# Substitutions in a nanobody against a Marseillevirus DUF5858 protein

The starting design is a 126-residue nanobody, modelled with its three binding loops (CDR1, CDR2 and CDR3) against the strands of its target, a DUF5858 domain-containing protein from an unclassified Marseillevirus. All structures and effects on binding described here are computed, not measured.

Target sequence: MFRVTQNIHFHLPDSDITIPFVFTKKEEVQEFCKFCDALFEDSEYVFEWEEESSGNVFSLNADVDTLVITVHNKTGLSVEWRLDVSRSVKRSFKGAKNNISKFLE

Starting design: QVQLVESGGGLVQAGGSLRLSCAASGNSFLIYIMGWYRQTPGSQRELVATIDRLDFDNAGNTNYVDSVKGRFTISGDNAKNTVYLQMSSLKPEDTAVYYCNLVRPDRVRGRNYNYWGQGTQVTVSS

Predicted starting complex, target first:
């Protein structure tokens, strides 16, 4: 069964956070990589997926300056992080893309 | 393109029931709100009910206008990309064109993208 977990660490001015992204389909990994490339190119991109085991829905929504990460759970609760697209944020995604792209071979 | 197609309207006696359906197609997003509005001639569209797409299974984030609370129920079916409005204890003042709405919030860009169906007539006779 295909299953990839990528813990992404963000060093932010107010706090450090870690968000575990779980992918159970190669198509999700492919789309995550496309999101990363759009982020590196300062392009707008939205990638949303449902994590099958939890029913959580993830959203990565970016433009040139801003990334919003949202997690909705089955009980109707949601958490949102609004990040400035800094060099540090891009570096976190670059590391994640490098790690995860190996599973597409 | 997002397309919304309503069905289930018609003529019904006061006290009766109708079930409206709205099928959505061409939408690739998972985070959005669907709802029903109604309009009589010469008036603005009035909110009737909304439901968050992620709560189709538990109805946790439903909203109703006060005049329909206890009489109307909004629900959804993720497999069919369809939202329903179950209308009970209908009154002549519920007579209106009912419109399906889908709102996709974009919190990065600070906007809402709205999509509307063509409407379905509900007529409640006394």
């Amino acid at each position: 069964m295909f299953r990839v977990t990528q813990n992404i660490h963000f060093h932010l001015p107010d706090s450090d956070i870690t968000i575990p992204f779980v992918f159970t389909k190669k198509e999700e990994v492919q789309e995550f990589c496309k999101f990363c490339d759009a982020l590196f190119e300062d392009s707008e991109y939205v990638f949303e997926w449902e994590e099958e085991s939890s029913g959580n829905v993830f959203s990565l929504n970016a433009d040139v300056d801003t990334l919003v990460i949202t997690v909705h759970n089955k009980t109707g609760l949601s958490v949102e992080w609004r990040l400035d697209v800094s060099r540090s944020v891009k570096r976190s995604f670059k590391g994640a893309k490098n790690n995860i792209s190996k599973f597409l071979e | 393109q997002v397309q919304l197609v309503e069905s289930g309207g018609g003529l019904v006696q006061a006290g009766g029931s109708l079930r409206l359906s709205c099928a959505a197609s061409g939408n690739s997003f998972l985070i959005y709100i669907m709802g029903w509005y109604r309009q009589t001639p010469g008036s603005q569209r009035e909110l009737v009910a909304t439901i968050d797409r992620l709560d189709f299974d538990n109805a946790g984030n439903t909203n109703y206008v006060d005049s329909v609370k206890g009489r109307f129920t909004i629900s959804g079916d993720n497999a069919k990309n369809t939202v329903y409005l179950q209308m009970s204890s209908l009154k002549p003042e519920d007579t209106a064109v009912y419109y399906c709405n889908l709102v996709r919030p974009d919190r990065v860009r600070g906007r809402n993208y709205n999509y509307w169906g063509q409407g379905t007539q509900v007529t409640v006779s006394s």

Residues are numbered sequentially along each chain, without an antibody numbering scheme. In the binder's CDR1, F29 rests on target V46, while L30 and I31 form backbone hydrogen bonds to target E48. Binder L30 also lies against target W49 and V57, and I31 against target H72. From CDR2, L54 meets target V57 and H72.

In CDR3, D106 hydrogen-bonds to target N61, and R107 makes a salt bridge with target E80 and a backbone hydrogen bond to target R82. Binder V108 sits among target N61, D63 and V68. Binder R109 pairs with target E44 and hydrogen-bonds to target N61 and the backbone of A62.

Each candidate carries substitutions made in the best binder so far, called the working design.

## G110D

Does G110D improve or worsen predicted binding to the target?

It improves it, and the candidate becomes the working design. Neither glycine nor aspartate at this CDR3 position keeps a steady contact with the target, but nearby binder V108 gains one with target T66. Replacing a flexible glycine may help settle the loop, although no direct contact explains the gain.

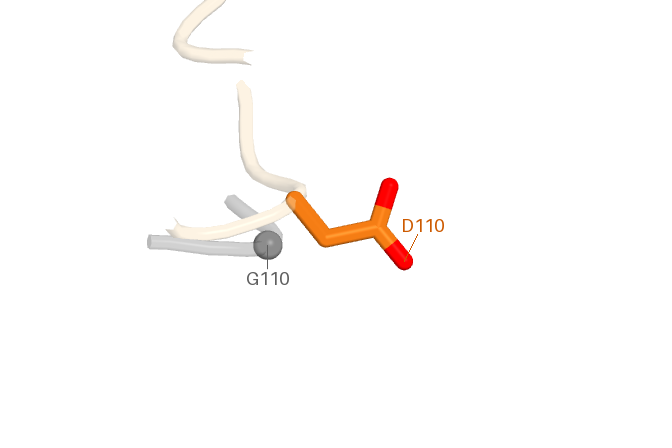
G110D is shown with the old residue in gray and the new in orange; target residues, blue in close-ups, are too distant to be drawn here. Throughout, dashed lines are the polar contacts of just the one model drawn; the discussion ignores those that don't recur across predictions.

## R109W

Is predicted binding impaired by R109W?

Yes, severely, so the working design keeps R109. This CDR3 arginine forms a salt bridge with target E44 and hydrogen bonds to target N61 and A62. With tryptophan, the binder cannot be placed confidently. A bulky, neutral ring is probably a poor stand-in for a flexible, positively charged side chain on this acidic patch.

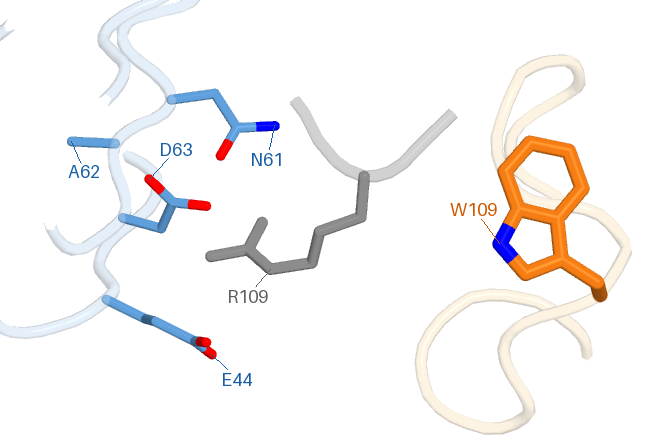
R109W is laid onto the earlier design's pose beside target E44, N61, A62 and D63.

## D55E/R104V/D106S

Say we put D55E/R104V/D106S into the binder. Gain, loss, or no real change in binding?

A large predicted loss, and the candidate is dropped. Beforehand, D55 in CDR2 has no lasting contact, while in CDR3, R104 grazes target V46 and D106 hydrogen-bonds to target N61. Afterwards, no reliable pose emerges. Disturbing that bond or the shape of CDR3 could be responsible, but the three effects cannot be separated.

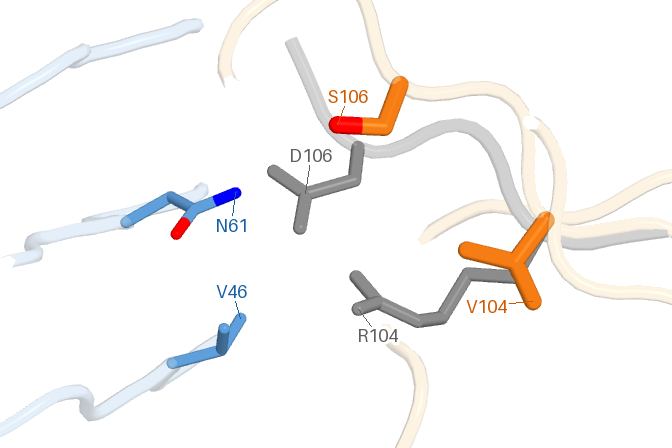
D106S and R104V are overlaid on the earlier pose with target V46 and N61.

## I31K

True or false: I31K strengthens binding to the target.

False; predicted binding gets much weaker, and I31 stays. This CDR1 isoleucine lies against target E48 and V57, with a backbone hydrogen bond to E48. The lysine candidate has no dependable pose. Despite the neighbouring glutamate, the site seems to suit a compact nonpolar side chain better than a long, charged one.

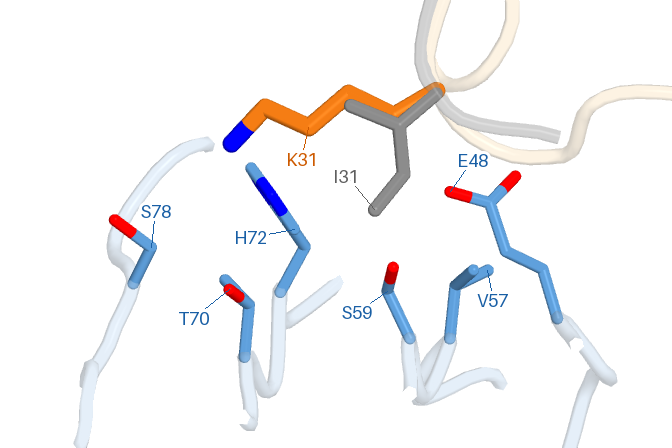
I31K is superimposed on the earlier pose among target E48, V57, S59, T70 and H72.

## F29I/D55Y/R109I

In which direction does F29I/D55Y/R109I push predicted binding?

Downward, leaving the working design as it is. Binder F29 rests on target V46 and E48, binder D55 has no regular partner, and binder R109 bonds with target E44, N61 and A62. Where the replacements sit is uncertain. Losing the arginine's charge is a plausible cause, as with R109W, though the other substitutions may contribute.

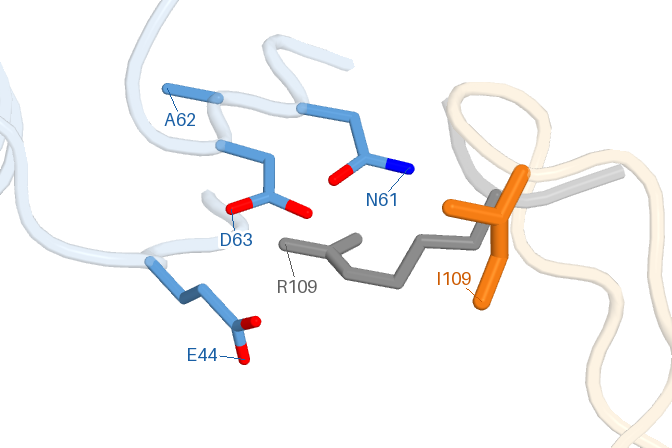
R109I is shown with target E44, N61, A62 and D63.

## R107K/V108S/R109I

Is it correct to say that R107K/V108S/R109I outperforms the working design?

No; it is predicted to bind far less well and is set aside. The original CDR3 stretch places V108 against target N61, D63, T66 and V68, between arginines paired with target E80 and E44. The candidate finds no convincing placement. Lysine preserves one charge, but serine offers less nonpolar surface and isoleucine cannot form a salt bridge, so several costs may add up.

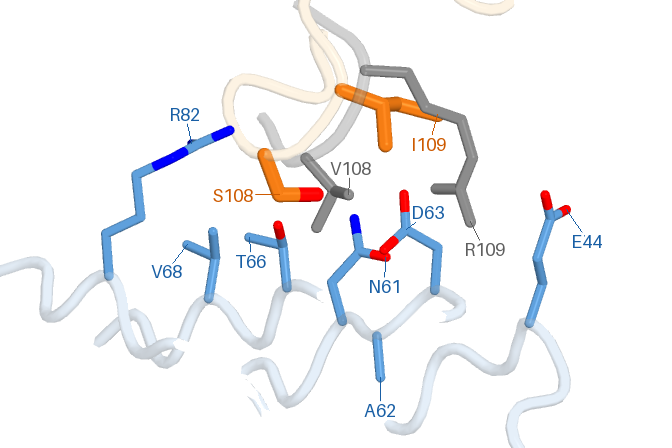
V108S and R109I are laid onto the earlier pose near target E44, N61, D63, T66 and V68.

## F29M/L30Y/L54E

Can you tell whether F29M/L30Y/L54E improves or worsens binding?

It greatly worsens predicted binding and is not kept. In CDR1 and CDR2, F29 covers target V46 and E48, L30 reaches target E48, W49, E50 and V57, and L54 meets target V57 and H72. The new arrangement is unresolved. Tyrosine may crowd its site and glutamate may be unwelcome beside a valine, but neither is tested alone.

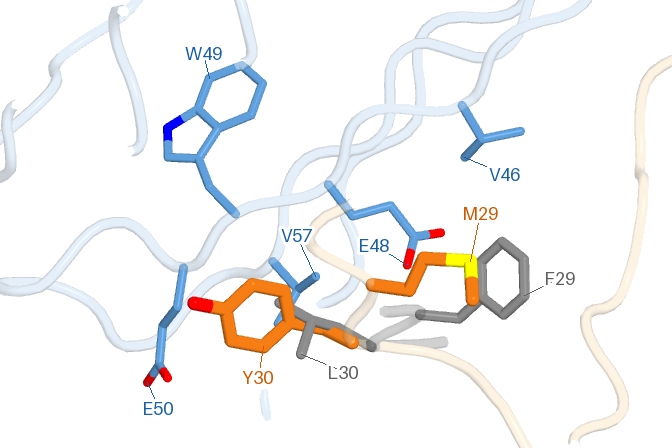
L30Y and F29M appear with target V46, E48, W49, E50 and V57.

## V108T

Is binding impaired by V108T?

Yes, the prediction is weaker binding, so valine remains. Binder V108 nestles against target N61, D63, T66 and V68, whereas the threonine candidate's pose is in doubt. Threonine has nearly the same shape, with a hydroxyl in place of a methyl group, which suggests that nonpolar character matters here.

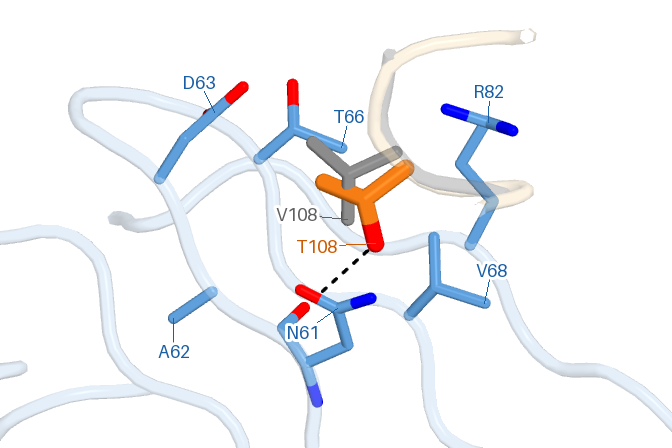
V108T is drawn among target N61, A62, D63, T66, V68 and R82.

## D55G/R107A/V108I

Suppose the binder carries D55G/R107A/V108I. Is that a gain, a loss, or no real change?

A loss in predicted binding, and the working design stands. Binder D55 has no steady contact to lose, but alanine cannot reproduce the salt bridge from R107 to target E80. Isoleucine may also be too large for the place V108 occupies beside target T66 and V68. With three substitutions and no trustworthy pose, both explanations are tentative.

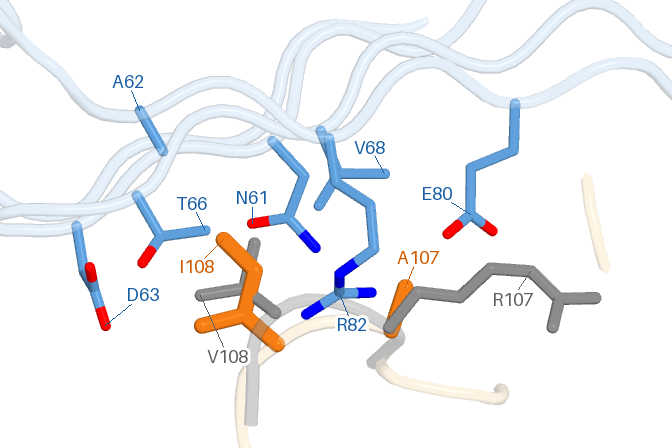
V108I and R107A are shown near target N61, D63, T66, V68, E80 and R82.

## F29R/I33T/D106N

True or false: F29R/I33T/D106N strengthens binding to the target.

True; predicted binding improves greatly, and all three substitutions join the working design. In CDR1, R29 keeps phenylalanine's contacts with target V46 and E48 and adds a salt bridge to E48, while position 33 has no steady contact before or after. In CDR3, N106 hydrogen-bonds to target E44, whereas D106 bonds to target N61.

Binder R107 also gains a backbone hydrogen bond to target N61, while binder R109 gives up its bond to N61 and its packing against target E44. Adding a positive charge and removing a negative one plausibly suits this acidic surface, but no single substitution can take the credit.

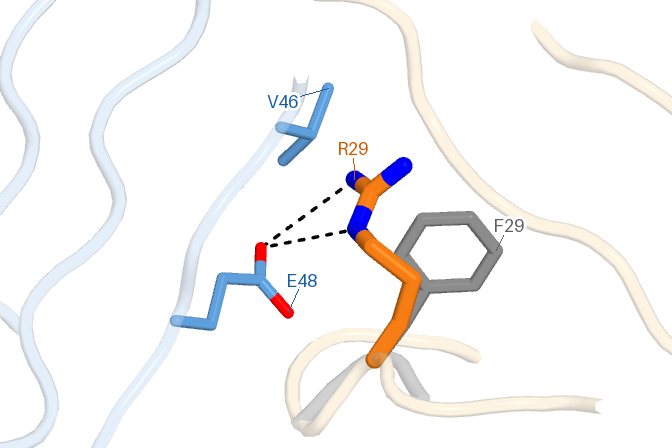
F29R is shown beside target V46 and E48.

## R29I/P105H/V108S

Which way does R29I/P105H/V108S move predicted binding?

Sharply downward, so none is carried forward. Binder R29 pairs with target E48, P105 in CDR3 only brushes target N61, and binder V108 sits against target N61, D63, T66 and V68. No clear pose is found for the candidate. Losing the salt bridge and making position 108 polar could both hurt, and replacing proline may loosen the loop.

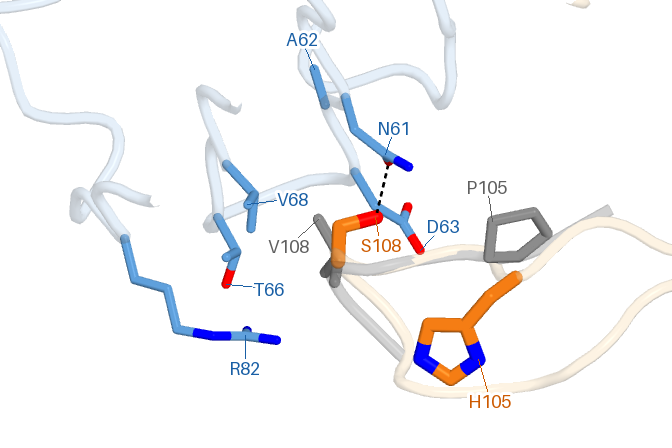
V108S and P105H appear with target N61, A62, D63, T66, V68 and R82.

## S28T/R29F/R107Y

Is it fair to say that S28T/R29F/R107Y binds better than the working design?

No; its predicted binding falls far short, and it is discarded. In CDR1, T28 skims target E31 and E48 where S28 has no steady contact, and F29 still touches target V46 but lacks the salt bridge to E48. In CDR3, Y107 retains the backbone hydrogen bonds and lies on target N61, V68 and T70, without arginine's bridge to target E80.

The pose shifts, letting binder R104 bond with target E48 and S59, and binder Y113 with target E44. These new contacts apparently do not make up for what is lost.

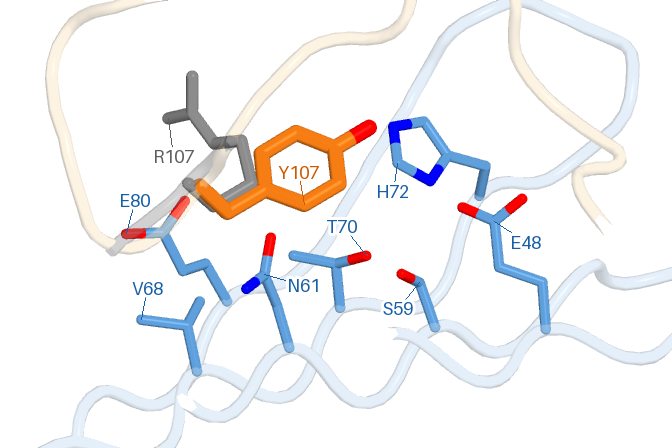
R107Y is drawn with target E48, S59, N61, V68, T70, H72 and E80.

## R109L

Can you tell whether R109L improves or worsens binding to the target?

It greatly worsens predicted binding, and arginine is retained. In the current working design, binder R109 forms a salt bridge with target D63, which leucine hardly reaches. Target N61 also gains a hydrogen bond from binder N106 and loses one from the backbone of binder R107. Together with R109W, this suggests that position 109 needs a positively charged side chain able to reach an acidic partner.

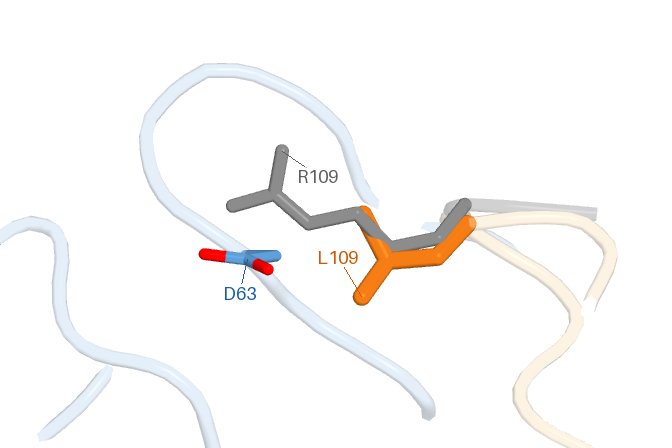
R109L is shown next to target D63.

## L30A

Does L30A impair binding?

Yes, modelled binding suffers heavily, so L30 stays. This CDR1 leucine spans target E48, W49 and V57 and makes a backbone hydrogen bond to E48. Alanine could in principle keep that bond, yet the candidate has no well-defined pose. The leucine side chain therefore seems to help anchor the loop.

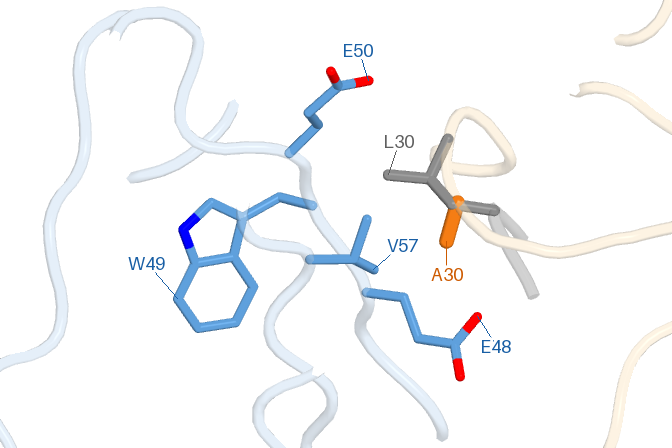
L30A appears with target E48, W49, E50 and V57.

## R29Y/L30I/N106F

Say we build R29Y/L30I/N106F into the binder. Does binding gain, lose, or hold steady?

It is predicted to lose a great deal, and the working design is unchanged. Tyrosine lacks the charge that pairs binder R29 with target E48, and phenylalanine's side chain cannot hydrogen-bond to target E44 in place of binder N106. Isoleucine may also fit target W49 and V57 less well than L30 does. The candidate's placement is uncertain, as is each substitution's share of the loss.

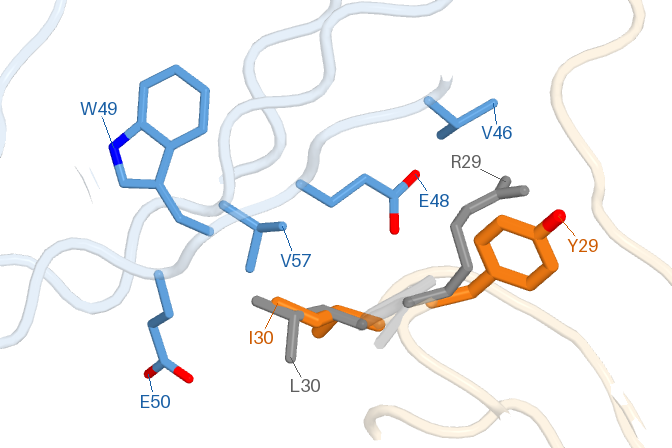
L30I and R29Y are shown with target V46, E48, W49, E50 and V57.

## S28R/D52S/D55N

True or false: S28R/D52S/D55N strengthens binding to the target.

True; computed binding improves, and this becomes the working design. Where S28 has no steady partner, R28 reaches from CDR1 to form a salt bridge with E31 on a target helix. In CDR2, position 52 remains without a lasting contact, and N55 now lightly touches target K74. The new bridge and the removal of two negative charges may both help, but their effects are not isolated.

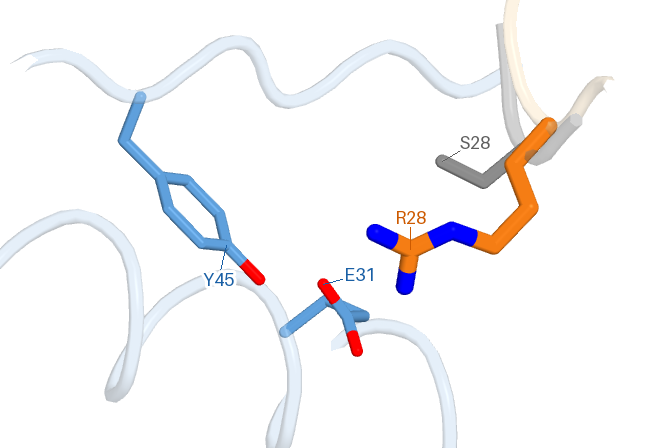
S28R is drawn beside target E31 and Y45.

## I31Y

In which direction does I31Y push binding?

Steeply downward in the prediction, so I31 is kept. Tyrosine preserves the backbone hydrogen bond to target E48 and the contact with target H72, but loses isoleucine's packing against target E48 and V57. Binder L30 also parts from target E50, and binder N106 from target E44. The larger ring probably fits poorly enough to disturb both CDR1 and CDR3.

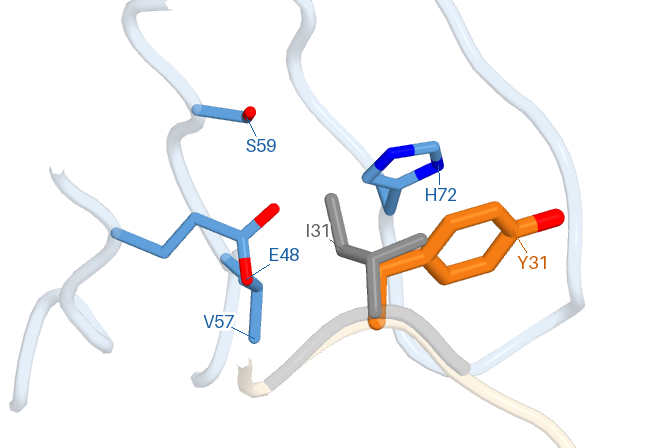
I31Y is shown among target E48, V57, S59 and H72.

## R29K/R107S/V108Y

Is it correct to say that R29K/R107S/V108Y outperforms the working design?

No; it is expected to bind far more weakly and is not adopted. Binder R29 and R107 pair with target E48 and E80 respectively, and binder V108 is tucked against target N61, A62, D63, T66 and V68. The candidate cannot be positioned reliably. Lysine keeps its position's charge, but serine does not and tyrosine adds considerable bulk, so there are several possible causes.

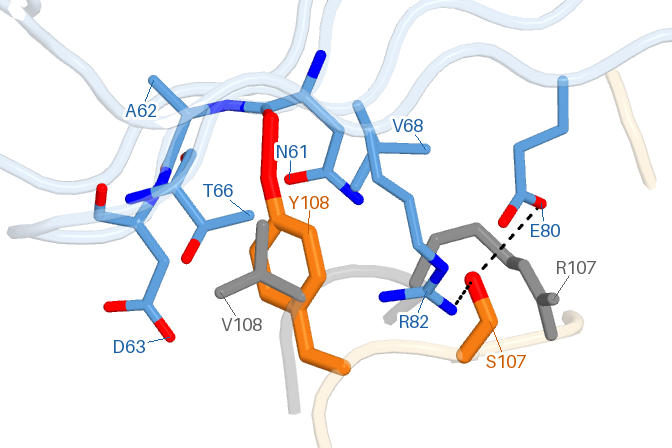
V108Y and R107S appear near target N61, D63, T66, V68, E80 and R82.

## V108Y

Can you tell whether V108Y alone improves or worsens binding?

It worsens predicted binding by a wide margin, and V108 stays. Besides its close side-chain fit, this CDR3 valine makes backbone hydrogen bonds to target N61 and R82. Tyrosine leaves the pose undetermined even with the neighbouring arginines intact, suggesting that the site has no room for an aromatic ring.

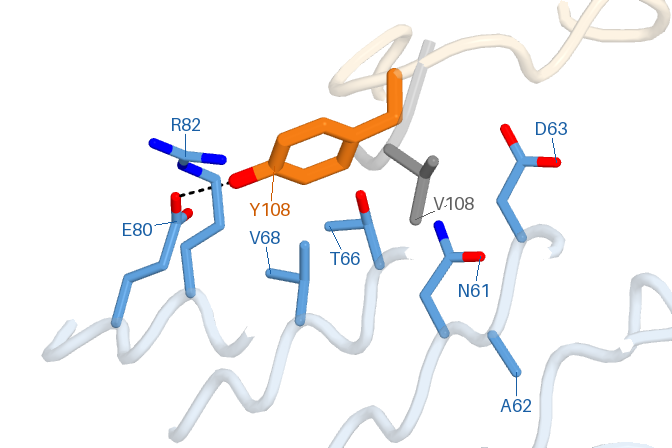
V108Y is shown with target N61, A62, D63, T66, V68, E80 and R82.

## The design with S28R/F29R/I33T/D52S/D55N/D106N/G110D

Which design comes out best overall?

It is the one combining G110D, F29R/I33T/D106N and S28R/D52S/D55N. It is predicted to bind far better than the starting design, with moderate confidence in the modelled interface.

Final sequence: QVQLVESGGGLVQAGGSLRLSCAASGNRRLIYTMGWYRQTPGSQRELVATISRLNFDNAGNTNYVDSVKGRFTISGDNAKNTVYLQMSSLKPEDTAVYYCNLVRPNRVRDRNYNYWGQGTQVTVSS

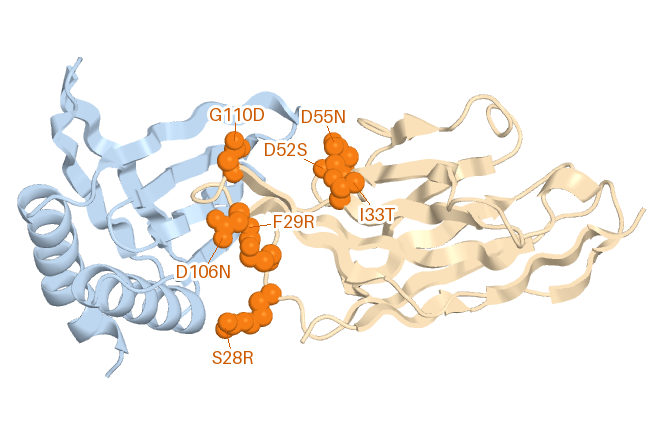
The whole final complex is shown with the target in pale blue, the binder in pale orange, and side chains that differ from the start as orange spheres.

## What does this target want from a binder?

The predictions favor well-fitted nonpolar side chains on the target's strands, flanked by positive charges. Binder L30, I31 and V108 appear to supply the fit, since every single substitution tried at these positions weakens predicted binding. All three also make backbone hydrogen bonds, the first two to target E48 and the valine to target N61 and R82. Binder L54 extends the contact over target V57 and H72, though it is never varied alone.

Around them, the favored design has arginines at binder positions 28, 29, 107 and 109, paired with target E31, E48, E80 and D63 respectively. The evidence is firmest for R109, as the others change only in combinations. Neutral, polar N106 in the binder offers a hydrogen bond to target E44.

The predictions argue against shrinking binder L30, putting lysine or tyrosine at 31, making 108 polar or bulky, and exchanging the paired arginines for uncharged residues. Charge seems to help according to where it sits: I31K adds a positive charge and greatly lowers predicted binding, while G110D adds a negative one away from the contacts and raises it.